The target is the UPF0033 domain-containing protein from Gluconobacter.

Target sequence: MTKNDINVLDVRHLICPMTTVHVRLRLDNMTSGEVINILVKGEEPRRNVASSIRSLGHEILETSGTSEAAEDYCFRVVKA

Starting antibody Fv, with each chain numbered sequentially: VH: QVQLVQSGAEVKKPGASVKVSCKASGYTFTNDAINWVRQAPGQGLEWMGLIAAKYGLLNYAQKLQGRVTMTTDTSTSTAYMELRSLRSDDTAVYYCARRRVGRTELYWGQGTLVTVSS VL: DIQMTQSPSSLSASVGDRVTITCKASQNIDDQLGWYQQKPGKAPKRLIYSANKLESGVPSRFSGSGSGTEFTLTISNLQPEDFATYYCQQYDIVPYTFGQGTKLEIK

All structures and binding outcomes here come from prediction rather than measurement.

Problem: Heavy-chain G102 hydrogen-bonds through its backbone to target E59. Light-chain D92 forms salt bridges with target R46 and R54 and a backbone hydrogen bond to T63. Does G102Y with D92Y favour predicted binding or disfavour it?

Solution: It strongly disfavours it, so the starting design remains the parent. The variant cannot be placed reliably on the target, leaving its contacts unknown. Lost charge pairing or added bulk could be responsible.

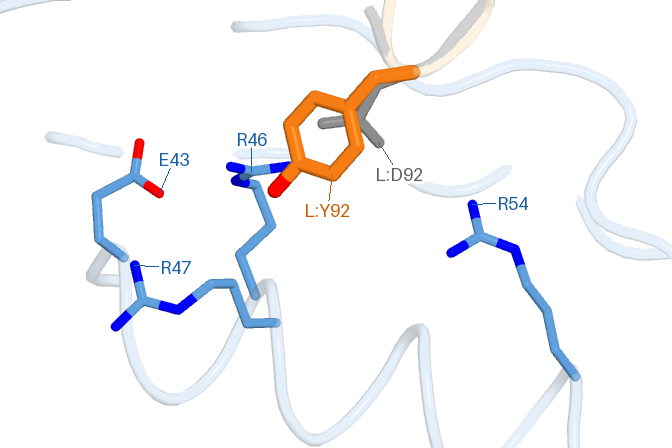
Light-chain D92Y laid onto the parent's pose, with the old side chain gray, the new one orange and target E43, R46, R47 and R54 blue. In every panel, a dashed line is a polar contact in that particular model; the description keeps to bonds found in a majority of the models.

Problem: Heavy-chain A33, in CDR-H1, has no consistent contact with the target. Does the A33K variant enhance predicted binding?

Solution: Yes, and it becomes the parent. K33 hydrogen-bonds to the backbone of target L61. A longer, flexible side chain may fill the space beside this strand better than alanine.

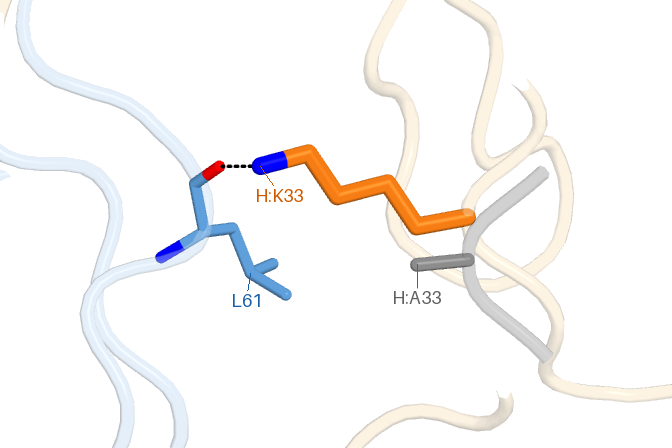
Heavy-chain A33K beside target L61.

Problem: Heavy-chain K33 bonds to the target's L61 backbone, while light-chain Y96 grazes target L61 and E62. Is K33L with Y96L bad news for binding?

Solution: No, the prediction is about neutral, and the parent stays. Neither leucine holds a contact, although light-chain V94 gains packing against target E62. The lysine's hydrogen bond seems dispensable in this combination.

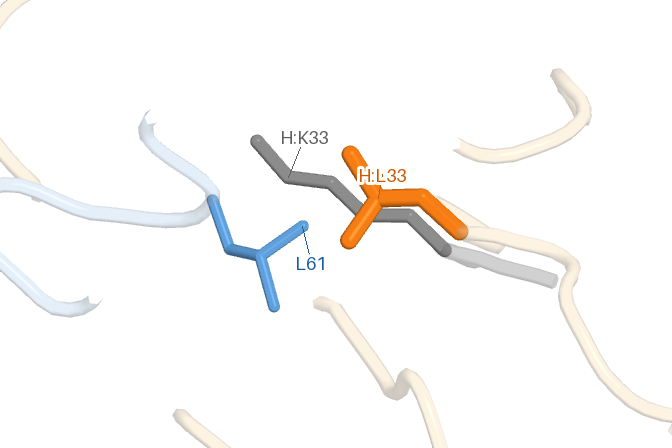
Heavy-chain K33L beside target L61.

Problem: Heavy-chain L57, in CDR-H2, rests against target L61 and E62, on the strand that heavy-chain K33 bonds to. Up, down or flat: predicted binding after K33Y with L57F?

Solution: Far down, and both edits are dropped. Y33 touches target L61 and bonds to the I60 and L61 backbones, while F57 keeps leucine's contacts. Heavy-chain Y55 loses its backbone bond to target R76. The rings may disturb the fit, but neither can be blamed alone.

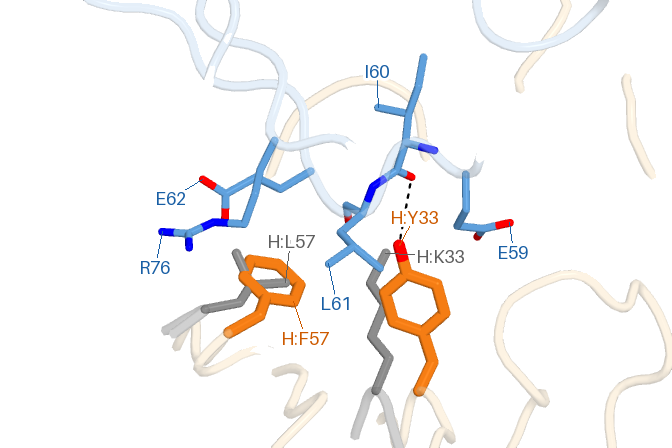
Heavy-chain K33Y and L57F with target E59, I60, L61, E62 and R76.

Problem: Light-chain V94, in CDR-L3, pairs backbone to backbone with target T63 and touches S64. Does V94T favour predicted binding or disfavour it?

Solution: Neither, it seems, so valine stays. T94 keeps the pairing, adds a bond to the target's T63 backbone and touches E62 instead of S64. Light-chain D92 loses its bond to target T63, perhaps cancelling the gain.

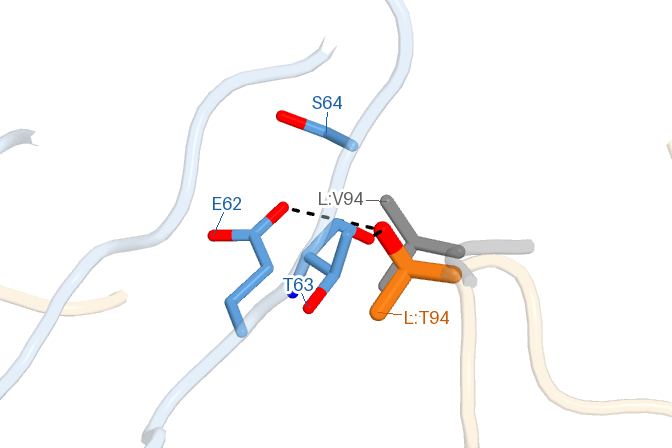
Light-chain V94T with target E62, T63 and S64.

Problem: Heavy-chain N59 hydrogen-bonds to target E62, and heavy-chain R99 forms a salt bridge with target E59. Does the variant carrying N59Y and R99K enhance binding?

Solution: No, computed binding is about the same, and the parent stands. Y59 only brushes target E62, and light-chain D92 loses its bond to target T63. K99 keeps the salt bridge, which may matter more than either lost bond.

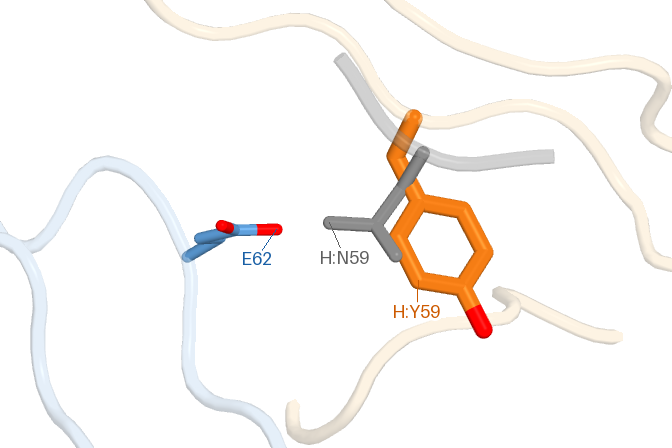
Heavy-chain N59Y beside target E62.

Problem: Light-chain D92 pairs with the target's helical R46 and R54, while light-chain Y96 skims target L61 and E62. Is D92Y with Y96E bad news for binding?

Solution: Yes, predicted binding suffers greatly, and neither edit is kept. Y92 lies against target R46 and retains the backbone bond to T63, but both salt bridges vanish. E96 finds no lasting partner. Losing the acid beside two arginines is a likely cause, though E96 may contribute.

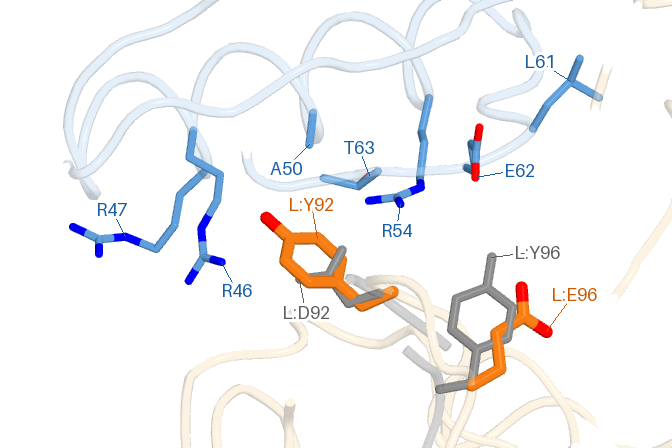
Light-chain D92Y and Y96E with target R46, R54, L61, E62 and T63.

Problem: Heavy-chain R99, in CDR-H3, pairs with target E59. Up, down or flat: predicted binding after R99K alone?

Solution: Flat, so arginine stays. Lysine makes the same salt bridge, suggesting that either positive side chain serves.

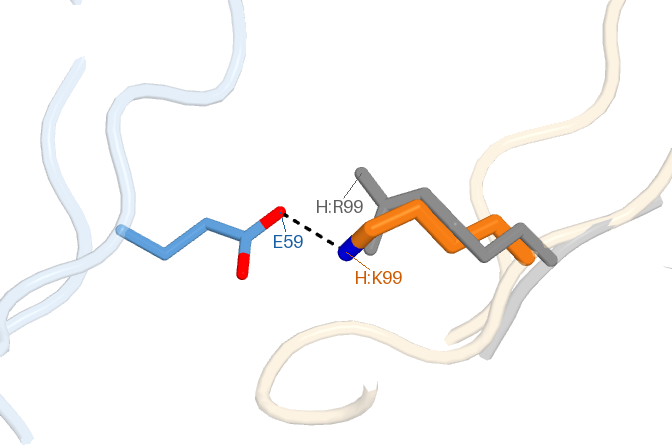
Heavy-chain R99K beside target E59.

Problem: Heavy-chain Y55 covers target V35, L61 and V78, and its backbone bonds to R76. The backbone of heavy-chain G102 bonds to target E59. Does Y55Q with G102K favour predicted binding or disfavour it?

Solution: It disfavours it, and the parent stays. Those contacts survive, and K102 adds hydrogen bonds to target S32 and the K79 backbone. The contacts alone do not explain the decline, but polar glutamine may cover the hydrophobic patch poorly.

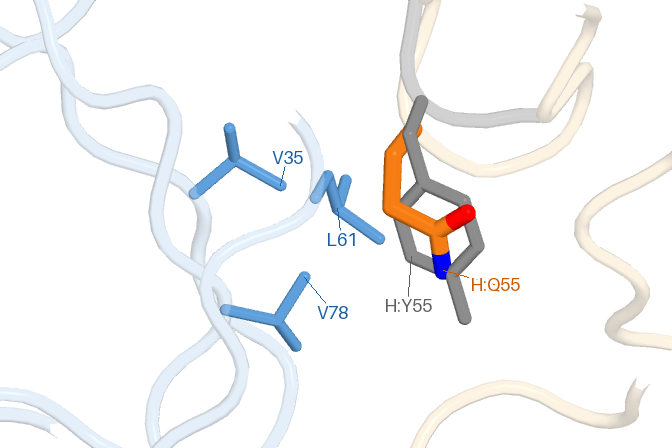
Heavy-chain Y55Q with target V35, L61 and V78.

Problem: Heavy-chain Y55 sits on that hydrophobic patch, and heavy-chain G102 meets only target E59. Does the variant carrying Y55H and G102V enhance binding?

Solution: No, it sharply reduces predicted binding and is dropped. H55 keeps tyrosine's partners, and V102 adds contact with target A80. However, light-chain D92 loses its bond to target T63, and light-chain I93 loses target R46 and Y73. One or both edits may shift how the whole antibody sits.

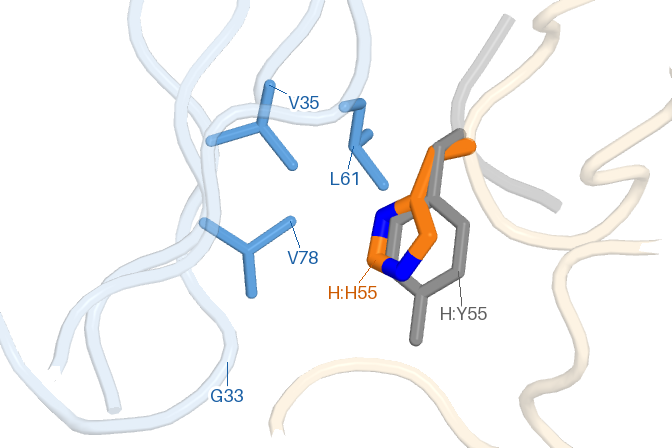
Heavy-chain Y55H with target G33, V35, L61 and V78.

Problem: The ring of heavy-chain Y55 spans target V35, L61 and V78. Is Y55N alone bad news for binding?

Solution: Yes, modelled binding suffers, so tyrosine stays. N55 keeps the backbone bond to target R76 and contact with L61, but no longer reaches V35 or V78. This single edit suggests that broad coverage of the patch matters.

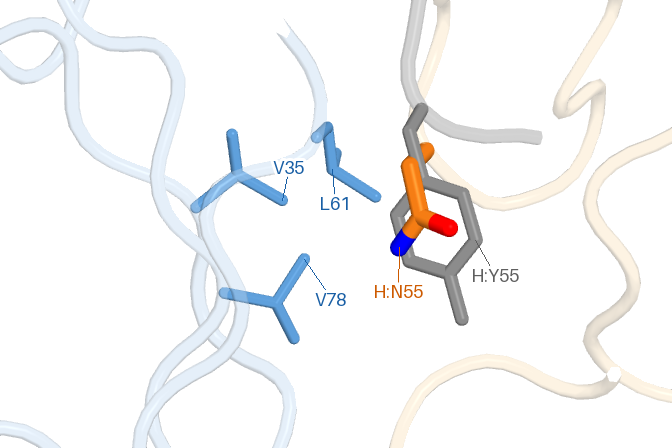
Heavy-chain Y55N with target V35, L61 and V78.

Problem: Light-chain I93 nestles against target R46, T63 and Y73. Up, down or flat: predicted binding after I93W?

Solution: Down, so isoleucine stays. W93 keeps those partners and adds target S64 and G65, while light-chain V94 loses target S64. The large ring may gain its contacts at its neighbour's expense.

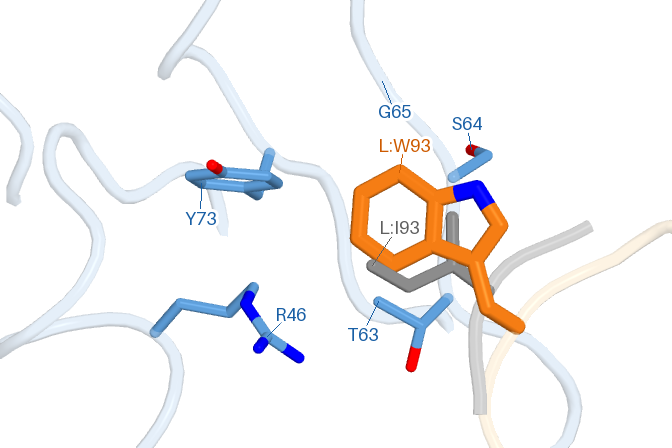
Light-chain I93W with target R46, T63, S64, G65 and Y73.

Problem: Heavy-chain L57 touches target L61 and E62, and light-chain I93 touches target R46, T63 and Y73. Does L57W with I93L favour predicted binding or disfavour it?

Solution: Neither, it seems, and the parent stands. W57 hydrogen-bonds to target E62 and trades L61 for R76, while L93 trades target R46 for S64. Heavy-chain K33 gains a salt bridge to target E59, but heavy-chain Y55 and light-chain D92 lose their backbone bonds. Gains and losses may balance.

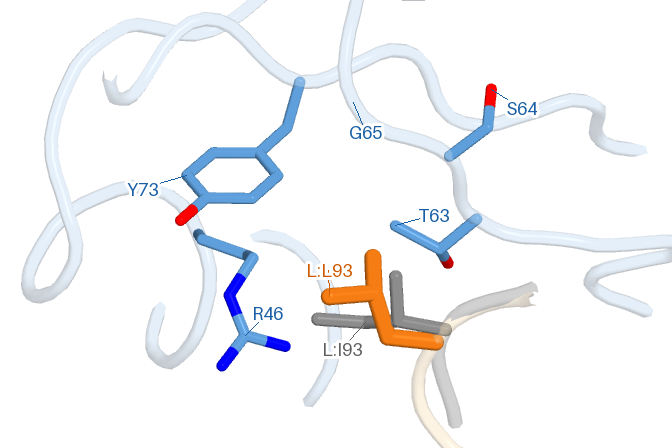
Light-chain I93L with target R46, T63, S64, G65 and Y73.

Problem: Heavy-chain N59 and G102 hydrogen-bond to target E62 and E59, respectively. Does the variant carrying N59R and G102N enhance binding?

Solution: No, it reduces predicted binding and is dropped. R59 forms a salt bridge with target E62, and N102 keeps the backbone bond. These contacts leave the decline unexplained.

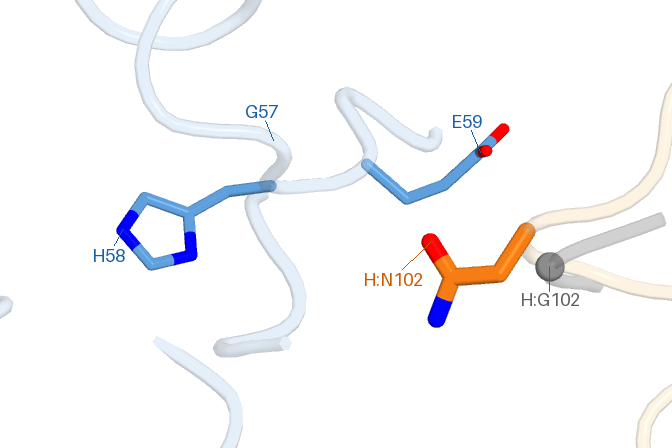
Heavy-chain G102N with target G57, H58 and E59.

Problem: Heavy-chain G102 offers target E59 only a backbone bond. Light-chain D92 bridges target R46 and R54 and bonds to T63. Is G102M with D92E bad news for binding?

Solution: No, good news: predicted binding rises, and this variant becomes the parent. M102 keeps the backbone bond and settles against target H58, E59, V78 and A80, while E92 preserves aspartate's contacts. Flexible, nonpolar methionine plausibly covers unused surface, though the longer acid may also help.

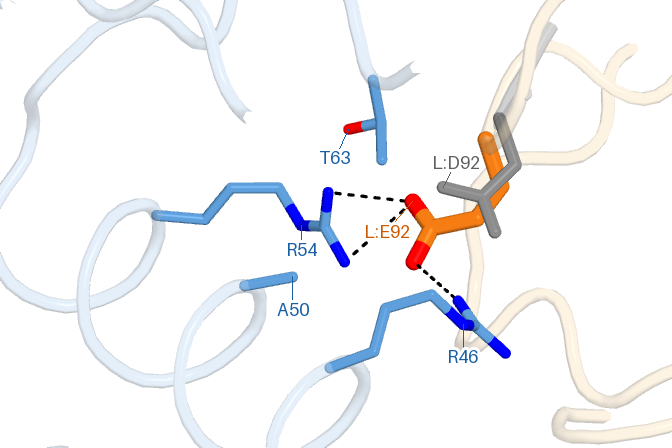
Light-chain D92E with target R46, A50, R54 and T63.

Problem: Heavy-chain L57 touches target L61 and E62, and heavy-chain M102 covers target H58, E59, V78 and A80. Up, down or flat: predicted binding after L57Y with M102G?

Solution: Down, and the parent stays. Y57 hydrogen-bonds to target E62 and trades L61 for R76, while G102 keeps only its backbone bond. Losing methionine's packing is a plausible cause, but the paired edits prevent a firm assignment.

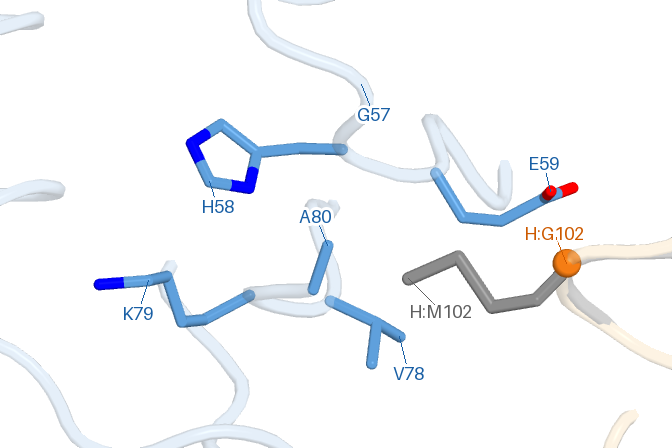
Heavy-chain M102G with target H58, E59, V78 and A80.

Problem: Heavy-chain Y55 covers the hydrophobic patch and bonds to target R76, with heavy-chain L57 nearby on target L61 and E62. Does Y55F with L57F favour predicted binding or disfavour it?

Solution: It strongly disfavours it, and neither edit is kept. Both positions retain their packing, and F57 adds target R76. F55 loses the backbone bond, and light-chain I93 loses target Y73. Both variants containing F57 fare very poorly, suggesting an awkward fit, although neither isolates it.

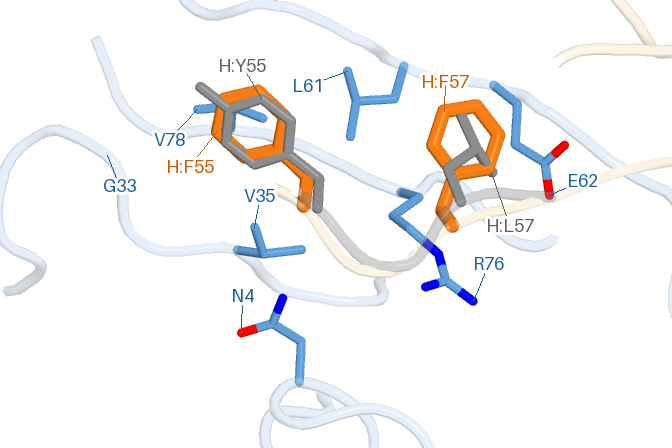
Heavy-chain Y55F and L57F with target V35, L61, E62, R76 and V78.

Problem: Heavy-chain L57 contacts target L61 and E62. Light-chain N28, in CDR-L1, touches target R47 and bonds through its backbone to R46. Does the variant carrying L57A and N28Q enhance binding?

Solution: Yes, it enhances predicted binding, and both edits are kept. A57 touches only target L61, while Q28 keeps asparagine's contacts. Light-chain E92 loses its bond to target T63, and light-chain I93 loses target Y73. The contacts do not explain the gain. Alanine may ease crowding, or glutamine may fit better.

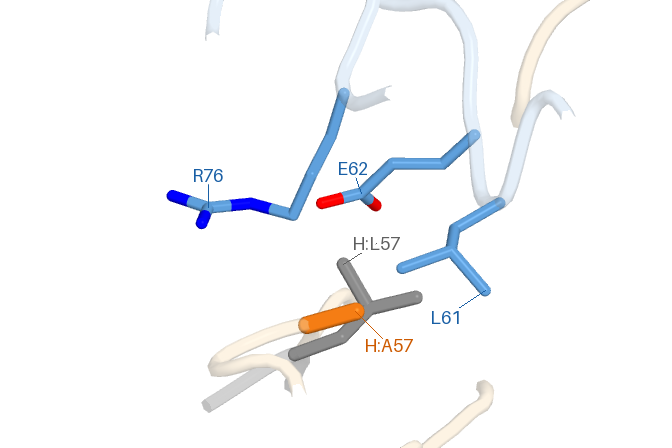
Heavy-chain L57A with target L61, E62 and R76.

The best design combines heavy-chain A33K, L57A and G102M with light-chain N28Q and D92E. It is predicted to bind far better than the starting design, with a confidently modelled interface.

Final sequence: VH: QVQLVQSGAEVKKPGASVKVSCKASGYTFTNDKINWVRQAPGQGLEWMGLIAAKYGALNYAQKLQGRVTMTTDTSTSTAYMELRSLRSDDTAVYYCARRRVMRTELYWGQGTLVTVSS VL: DIQMTQSPSSLSASVGDRVTITCKASQQIDDQLGWYQQKPGKAPKRLIYSANKLESGVPSRFSGSGSGTEFTLTISNLQPEDFATYYCQQYEIVPYTFGQGTKLEIK

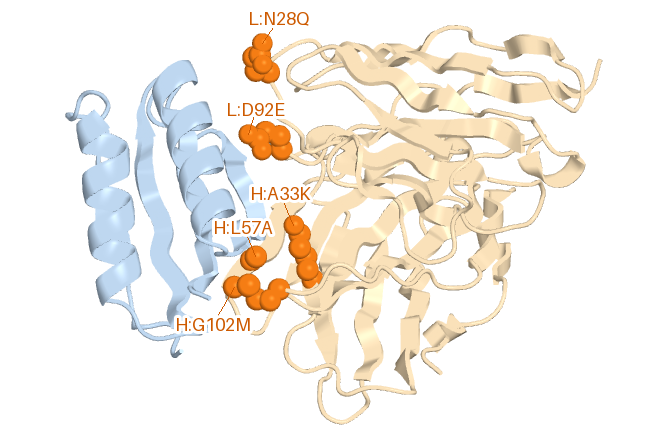
The final complex, with the target pale blue, the binder pale orange and side chains that differ from the start as orange spheres.

For this target, the predictions favour nonpolar coverage of its strands, flanked by complementary charges. In the heavy chain, that means tyrosine at 55 over target V35, L61 and V78, valine at 101 against target E59 and L61, and probably methionine at 102 reaching target V78 and A80. Heavy-chain 99 can pair with target E59 through arginine or lysine, and lysine at heavy-chain 33 improves on alanine. A small side chain suffices at heavy-chain 57.

In the light chain, the predictions favour an acid at 92 for target R46 and R54, a medium aliphatic side chain at 93, and valine or threonine at 94, paired with the target's T63 backbone. Glutamine at light-chain 28 is well accommodated beside target R46 and R47.

They disfavour asparagine at heavy-chain 55 and tryptophan at light-chain 93. Paired edits also caution, less certainly, against other replacements of heavy-chain Y55, phenylalanine at heavy-chain 57 and tyrosine at light-chain 92. Extra contacts alone are no guarantee of better predicted binding.